Biochemist: The target is TrbI, a type-F conjugative transfer system protein from the Telluria group: MNAHLTCIAASLACSAGLLAAYDTLVARPARTIGVVDTLAVFRAEEERLAALMTSEMSSQQRERISADAQRFASAFPAALEQIAAHCRCVVIERTALIGTPPHLVDLTPELRKRMGQQ

The starting binder is an antibody Fv: VH: QVQLKESGPGLVAPSQSLSITCTVSGFSLGPARIHWVRQPPGKGLEWLGVIRYGDKKYYNSALMSRVSISKDNSKSQVFLKMKSLQTDDTAMYYCARIIVNLILLYIRIDYWGQGTSVTVSS VL: QAVVTQESALTTSPGETVTLTCRSSTGAVTENHFANWVQEKPDHLFTGLIGGTSHRGPGVPARFSGSLIGDKAALTITGAQTEDEAIYFCALEFKKEWVFGGGTKLTVL

Modelled complex:
């Protein structure tokens, strides 16, 4: 194997590695827009708990409904911060979105997972 | 400001079907809970049913074979449909909004529409 | 089907305290029945006053209060006013269904 072919192969491998690193660490985060539908997540939990409110409700169920509502509301800001940190992208609320920009990622399923709705 | 407004046919022949529209404004219909209630002349109120988030519905069990509730969130409209009308279905028909408080654990009927008169007559 | 029973008529005078009651055929009215009180004025003007036994709506005068008294839900008007002359309906929730009482005609003379 002559030295010219070895040098060319190493250069191509290094360049591919640098492009992959740049794409992963810089280009994708810079152009990715995350969208989250916080109202859908809130409304689903609100309806789940409201459906438990009935005349057959035990006193234990009453306490659990209120506690679950408070836990859900208090955990919500942290969950939003976690999905933004994981995406490493700009995250906007779905109602703020105008049009369909390129590189849009729907983070609502991830929010549901972190809030225990899956 | 929160408003609900019913519109309906006024006069309907027996055995025919009724369709009433409740148009809401001042709040988002999607997550809202809307009751349908009627009041026959000179009588009290009768609950017909409710539509809630995710198109969940509950009906008065005495009427559930004849009553259907649906909505179109994009038009802010809720629909009441009843079939096989008889003269004793003559009433004022109302839609009303329900508030649920999950922390204090209560349900309150807050805003009512003005009502629409439906007469079932030959 | 549950039957909800109210007084048919009550008379009071301005400044007096009056209590309307709401009884269930199924037994005691509890917090789980989410007792609601609705006022009807002429012409078919309905206003929700109280829900969940005691929780007043916004803008509802403080003279209206709700409670459970014995086995019944109660609406108390402390210091009745002439504009309180109306028909008052209670509503109770039973297994996702709502039942209204027959209404109490309150006269304020």
């Amino acid at each position: 194997m002559n030295a010219h072919l070895t040098c060319i192969a190493a250069s191509l491998a290094c360049s591919a590695g640098l492009l992959a690193a740049y794409d992963t660490l810089v280009a994708r985060p810079a152009r990715t827009i995350g969208v989250v539908d916080t109202l859908a997540v809130f409304r689903a939990e609100e309806e789940r708990l409201a459906a438990l409110m009935t005349s057959e409700m035990s006193s234990q169920q009453r306490e659990r409904i209120s506690a679950d509502a408070q836990r859900f509301a208090s955990a919500f800001p942290a969950a939003l911060e976690q999905i933004a940190a994981h995406c490493r992208c700009v995250v906007i609320e779905r109602t703020a979105l105008i049009g369909t920009p390129p590189h849009l990622v729907d983070l609502t399923p991830e929010l549901r997972k972190r809030m225990g709705q899956q | 400001q929160v408003q609900l407004k019913e519109s309906g046919p006024g006069l309907v022949a027996p055995s025919q079907s009724l369709s009433i529209t409740c148009t809401v404004s001042g709040f988002s219909l999607g997550p809202a809970r809307i009751h349908w209630v009627r009041q026959p002349p000179g009588k009290g109120l009768e609950w017909l049913g409710v539509i809630r988030y995710g198109d969940k519905k509950y009906y008065n069990s005495a009427l559930m074979s004849r009553v259907s509730i649906s909505k179109d969130n994009s038009k802010s409209q809720v629909f009441l449909k009843m079939k096989s009308l008889q003269t004793d279905d003559t009433a004022m028909y109302y839609c009303a909004r329900i508030i649920v408080n999950l922390i204090l654990l209560y349900i309150r009927i807050d805003y009512w529409g003005q009502g629409t008169s439906v007469t079932v007559s030959s | 089907q549950a039957v909800v029973t109210q007084e048919s008529a009550l008379t009071t005078s301005p400044g007096e305290t009056v209590t309307l009651t709401c009884r269930s055929s199924t037994g005691a009215v509890t917090e789980n029945h989410f007792a609601n009180w609705v006022q009807e004025k002429p012409d078919h003007l309905f206003t929700g006053l109280i829900g969940g036994t005691s929780h007043r709506g916004p803008g509802v005068p403080a003279r209206f209060s709700g409670s459970l008294i014995g086995d019944k839900a109660a609406l108390t008007i402390t210091g009745a006013q002439t504009e309180d002359e109306a028909i008052y309906f209670c509503a109770l929730e039973f297994k996702k269904e709502w039942v209204f009482g027959g209404g109490t005609k309150l006269t304020v003379l």

Where does it sit?

Structural biologist: All structures and outcomes here are computed, and none comes from an assay. The Fv covers two helical stretches of TrbI, around Arg43 to Leu52 and Arg62 to Gln70, and the loop residues Met53 to Met57 between them. Numbering is sequential along each chain, and binder residues are marked VH or VL.

Biochemist: What does VH I103V do in CDR-H3?

Structural biologist: VH Ile103 touches the target's Ala69 and Gln70, and its backbone hydrogen-bonds to Ser66. Computed binding is about unchanged, so the parent sequence, our best so far, stays. Valine keeps the hydrogen bond but loses the other contacts, suggesting they contribute little.

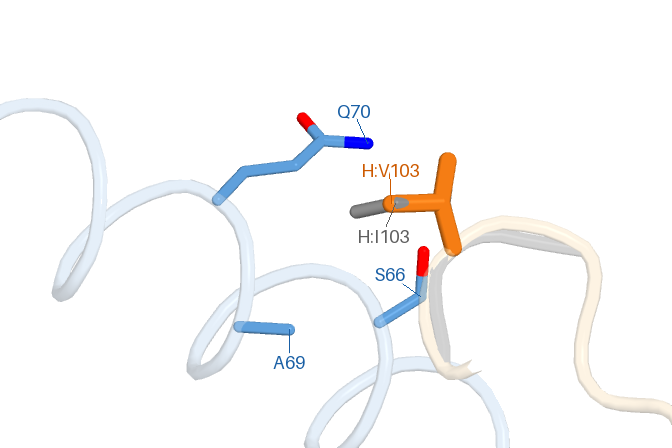
VH I103V, with the old side chain gray, the new one orange, and target Ser66, Ala69 and Gln70 blue. Dashes in these pictures mark polar contacts in a single prediction; the text follows the consensus of the predictions, so the two can differ.

Biochemist: And VL F94I, in CDR-L3?

Structural biologist: VL Phe94 only grazes the target's Ser55. The mutant scores below the parent sequence. Isoleucine makes no lasting target contact. VL His33 now meets Ser55, but VL Glu93 loses its hydrogen bond there, VL Phe34 leaves Thr54, and VH Lys56 stops lying against Glu47. The ring may help position its neighbors.

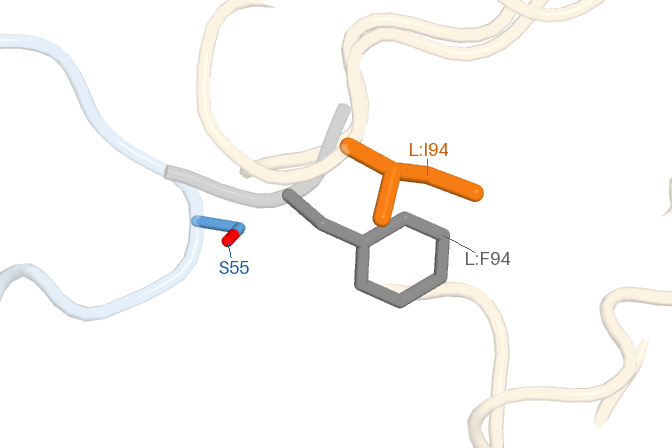
VL F94I beside target Ser55.

Biochemist: What about VH Y53R, in CDR-H2?

Structural biologist: VH Tyr53 lies against the target's Arg43, Ala44 and Glu47. The change is predicted to weaken binding. The mutant cannot be placed reliably, so repulsion from Arg43 is only a guess.

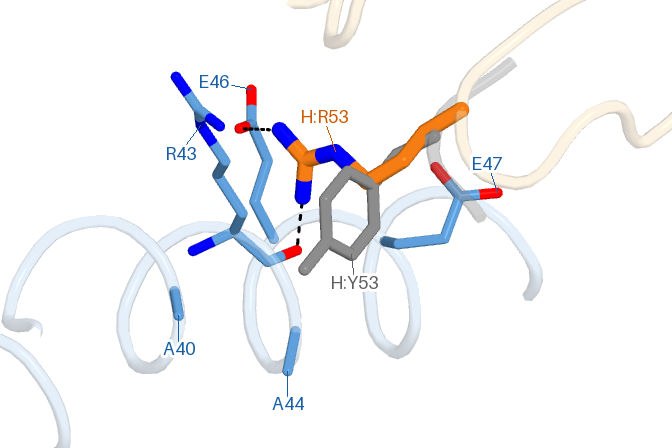
VH Y53R with target Arg43, Ala44 and Glu47.

Biochemist: And VH Y53W, facing those same residues?

Structural biologist: It scores about level, and tyrosine stays. Tryptophan covers Arg43 and Ala44 but not Glu47, so either aromatic ring seems to suit this helix surface.

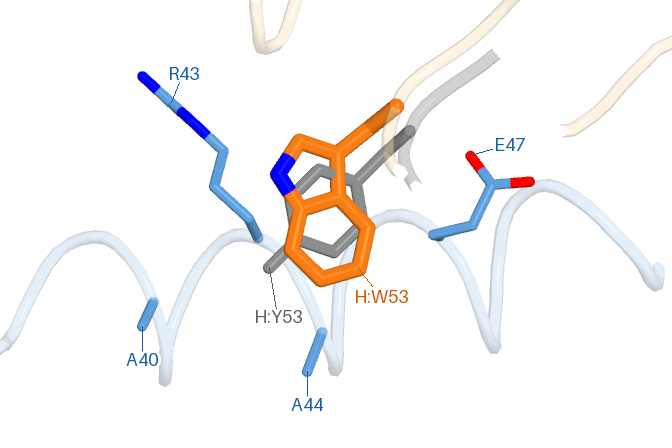
VH Y53W with target Arg43, Ala44 and Glu47.

Biochemist: How does VH R33H fare in CDR-H1?

Structural biologist: VH Arg33 forms a salt bridge with the target's Glu47. Computed binding goes down. Histidine hardly reaches Glu47, and is probably too short and too seldom charged to replace arginine.

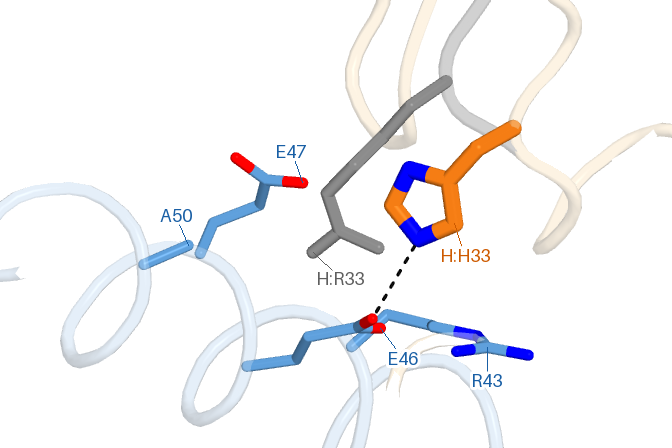
VH R33H near target Glu46 and Glu47.

Biochemist: What happens with VH L105V, in CDR-H3?

Structural biologist: VH Leu105 rests on the target's Arg62, Ile65 and Ser66. This change is predicted to strengthen binding, and the mutant becomes the parent sequence. Valine touches Met53, Arg62 and Ser66 and adds a backbone hydrogen bond to Arg62, although VL Phe34 loses Thr54. The shorter side chain may let the loop settle closer.

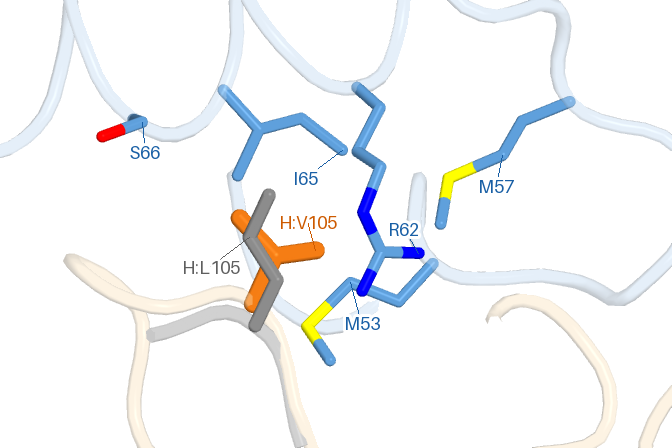
VH L105V among target Met53, Arg62, Ile65 and Ser66.

Biochemist: On that background, what does VH K56N do in CDR-H2?

Structural biologist: VH Lys56 makes a salt bridge with the target's Glu47. Computed binding holds steady, and lysine stays. Asparagine hydrogen-bonds to Glu47 instead, which may suffice because VH Arg33 and Arg52 already pair with that charge.

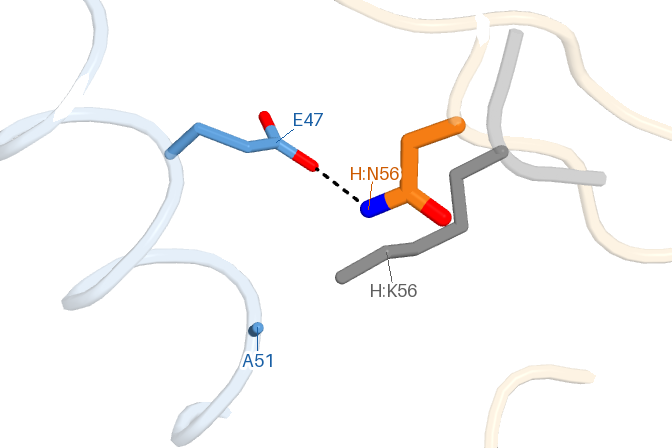
VH K56N near target Glu47 and Ala51.

Biochemist: And VH Y53K?

Structural biologist: In this parent sequence, VH Tyr53 contacts the target's Arg43 and Glu47. The mutant underperforms in silico. Lysine merely brushes those residues and Ala44. Elsewhere, VL Lys96 loses a hydrogen bond to the Met53 backbone, while the VL Glu31 backbone gains one to Arg62. This position apparently prefers a broad ring to a flexible cation.

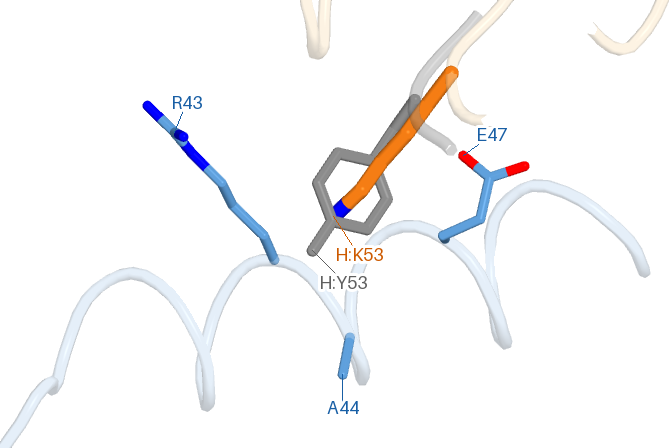
VH Y53K with target Arg43, Ala44 and Glu47.

Biochemist: What about VL F34M, in CDR-L1?

Structural biologist: VL Phe34 sits against the target's Met53 and Met57. Computed binding drops. Methionine keeps only Met53, and VL Lys95 loses its hydrogen bond to Ser55 and salt bridge with Glu56, though VL Asn32 gains a bond to the Ser55 backbone. A flexible chain probably supports this target loop less well than a ring.

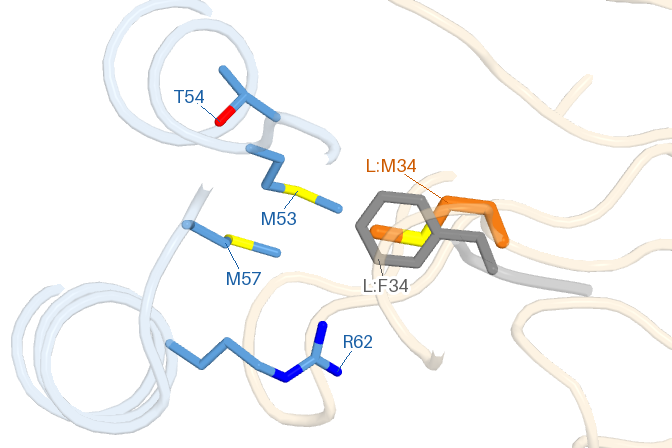
VL F34M beside target Met53, Thr54 and Met57.

Biochemist: And nearby, VL N32D?

Structural biologist: VL Asn32 touches the target's Ser55 and Met57, and hydrogen-bonds to Arg62 and the Met57 backbone. The mutant scores below the parent sequence. Aspartate still touches Ser55 and Met57 and forms a salt bridge with Arg62, and its neighbors gain contacts, but the Met57 hydrogen bond disappears. That may be the cost, since aspartate lacks asparagine's donor group.

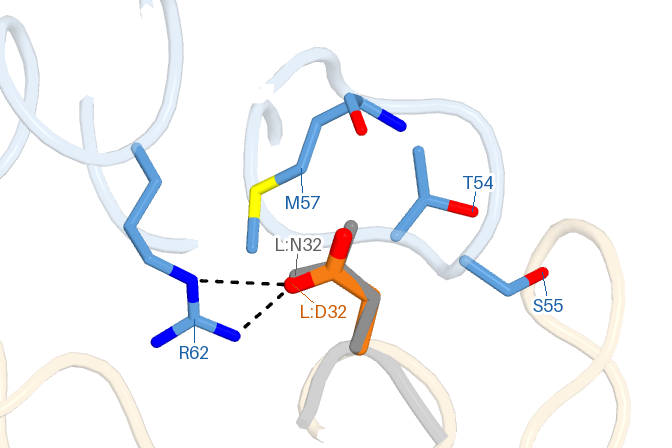
VL N32D with target Ser55, Met57 and Arg62.

Biochemist: What if that asparagine becomes tyrosine, VL N32Y?

Structural biologist: That is also predicted to weaken binding. Tyrosine spreads over the target's Ser55, Met57, Ser58, Ser59 and Arg62, bonding to the backbone of Ser59 instead of Met57. VH Leu104 and VL Phe34 gain contacts too. Asparagine's particular hydrogen bonds seem to matter more than broad coverage.

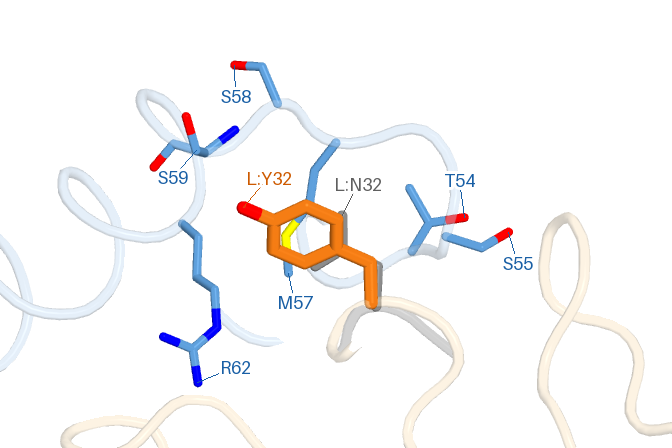
VL N32Y with target Ser55, Met57, Ser59 and Arg62.

Biochemist: How about VH K56R?

Structural biologist: VH Lys56 pairs with the target's Glu47. The mutant scores about the same and is not kept. Arginine preserves the salt bridge and also lies along Glu47. Each polar partner tried here seems adequate.

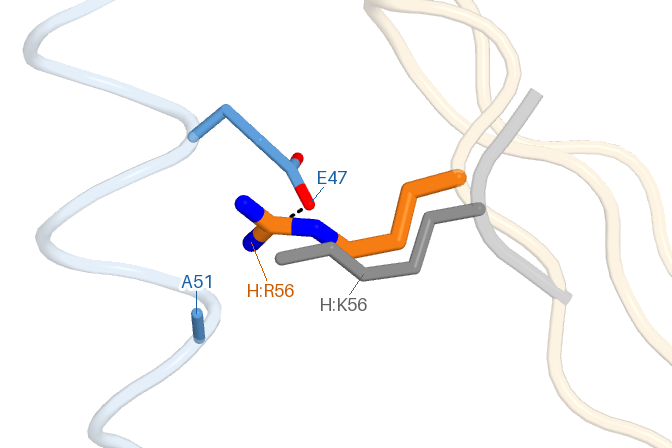
VH K56R near target Glu47 and Ala51.

Biochemist: And VH P31Y, in CDR-H1?

Structural biologist: VH Pro31 touches the target's Arg43. Computed binding hardly moves, so proline stays. Tyrosine reaches Leu39 as well, and hydrogen bonds appear from VH Arg52 to the Ala50 backbone and from the VH Leu104 backbone to Arg62. The contacts don't explain why nothing is gained.

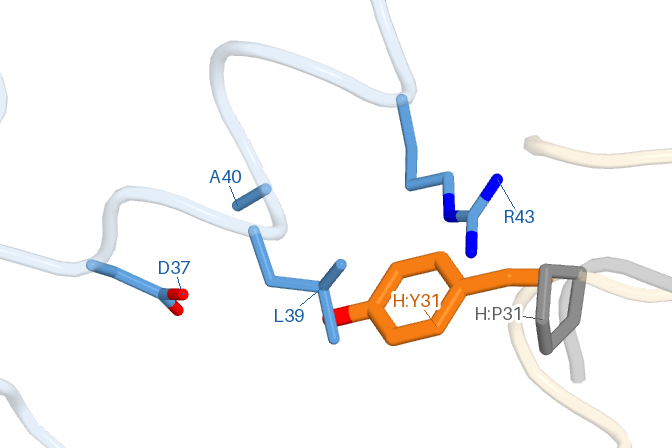
VH P31Y beside target Leu39 and Arg43.

Biochemist: What does VH Y106R do in CDR-H3?

Structural biologist: VH Tyr106 has only glancing contact with the target's Met53. Computed binding goes down sharply. No dependable structure emerges, so contacts cannot explain it. The tyrosine may support the shape of CDR-H3.

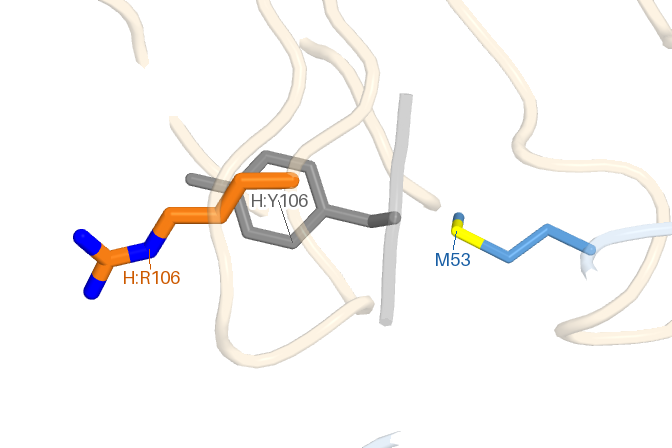
VH Y106R, overlaid on the parent sequence's pose, near target Met53.

Biochemist: And VL F34I?

Structural biologist: It replaces the ring lying against the target's Met53 and Met57, and scores far below the parent sequence. Its placement is uncertain, but branched isoleucine presumably cannot offer those methionines the same flat face.

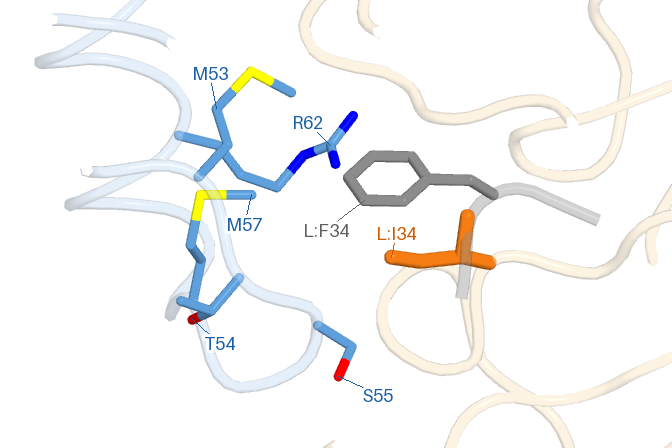
VL F34I beside target Met53, Thr54 and Met57.

Biochemist: What about VL F34S, facing the same methionines?

Structural biologist: It underperforms heavily in silico, again without a trustworthy pose. Small, polar serine would remove most of the hydrophobic surface. Since methionine and isoleucine also fall short, shape probably matters as well.

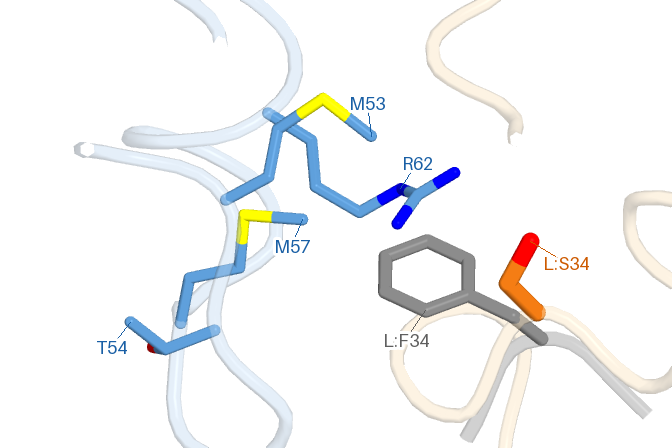
VL F34S beside target Met53, Thr54 and Met57.

Biochemist: And VH L102V, in CDR-H3?

Structural biologist: VH Leu102 contacts the target's Glu46, Leu49 and Ala50. Computed binding goes up, and the change is kept. Valine retains those contacts and adds Ala69. VH Arg33 gains a salt bridge with Glu46, VH Arg52 hydrogen-bonds to the Ala50 backbone, and VL Phe34 regains Thr54. A compact side chain may fit better between the helices, drawing other loops in.

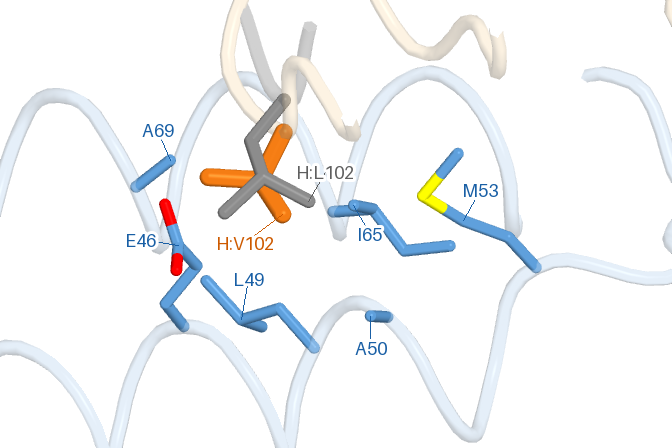
VH L102V among target Glu46, Leu49, Ala50 and Ala69.

Biochemist: Which design comes out best overall?

Structural biologist: VH L102V/L105V, which scores far above the start, with moderate confidence in its predicted interface: VH: QVQLKESGPGLVAPSQSLSITCTVSGFSLGPARIHWVRQPPGKGLEWLGVIRYGDKKYYNSALMSRVSISKDNSKSQVFLKMKSLQTDDTAMYYCARIIVNVILVYIRIDYWGQGTSVTVSS VL: QAVVTQESALTTSPGETVTLTCRSSTGAVTENHFANWVQEKPDHLFTGLIGGTSHRGPGVPARFSGSLIGDKAALTITGAQTEDEAIYFCALEFKKEWVFGGGTKLTVL

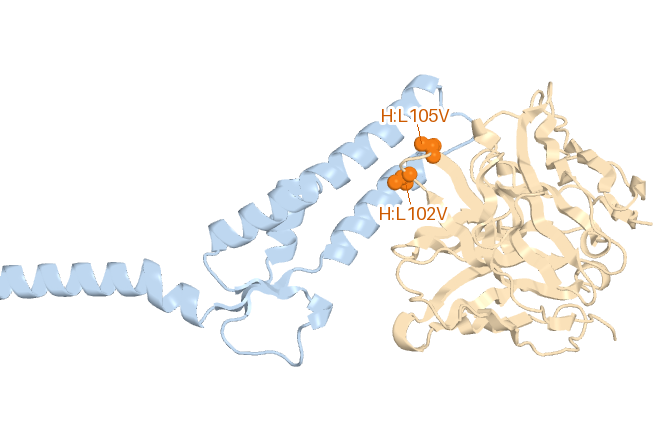
The final complex, with the target pale blue, the binder pale orange, and VH Val102 and Val105 as orange spheres.

Biochemist: So what does this target want from a binder?

Structural biologist: The predictions favor compact hydrophobic side chains at VH 102 and 105, with valine preferred to leucine against the target's helices and Met53. The same shortening is not a general rule, as valine at VH 103 is neutral. Along the target's loop, they favor VL Phe34's ring against Met53 and Met57, and VL Asn32's amide bonding to Met57 and Arg62. The target's Glu46 and Glu47 suit a long cation at VH 33, and the surface around Arg43 suits an aromatic at VH 53. VH 31 and 56 are more tolerant.

They disfavor cations at VH 53, histidine at VH 33, aspartate or tyrosine at VL 32, and losing the ring at VL 34. They also favor keeping VL Phe94 and VH Tyr106, even though both scarcely meet the target.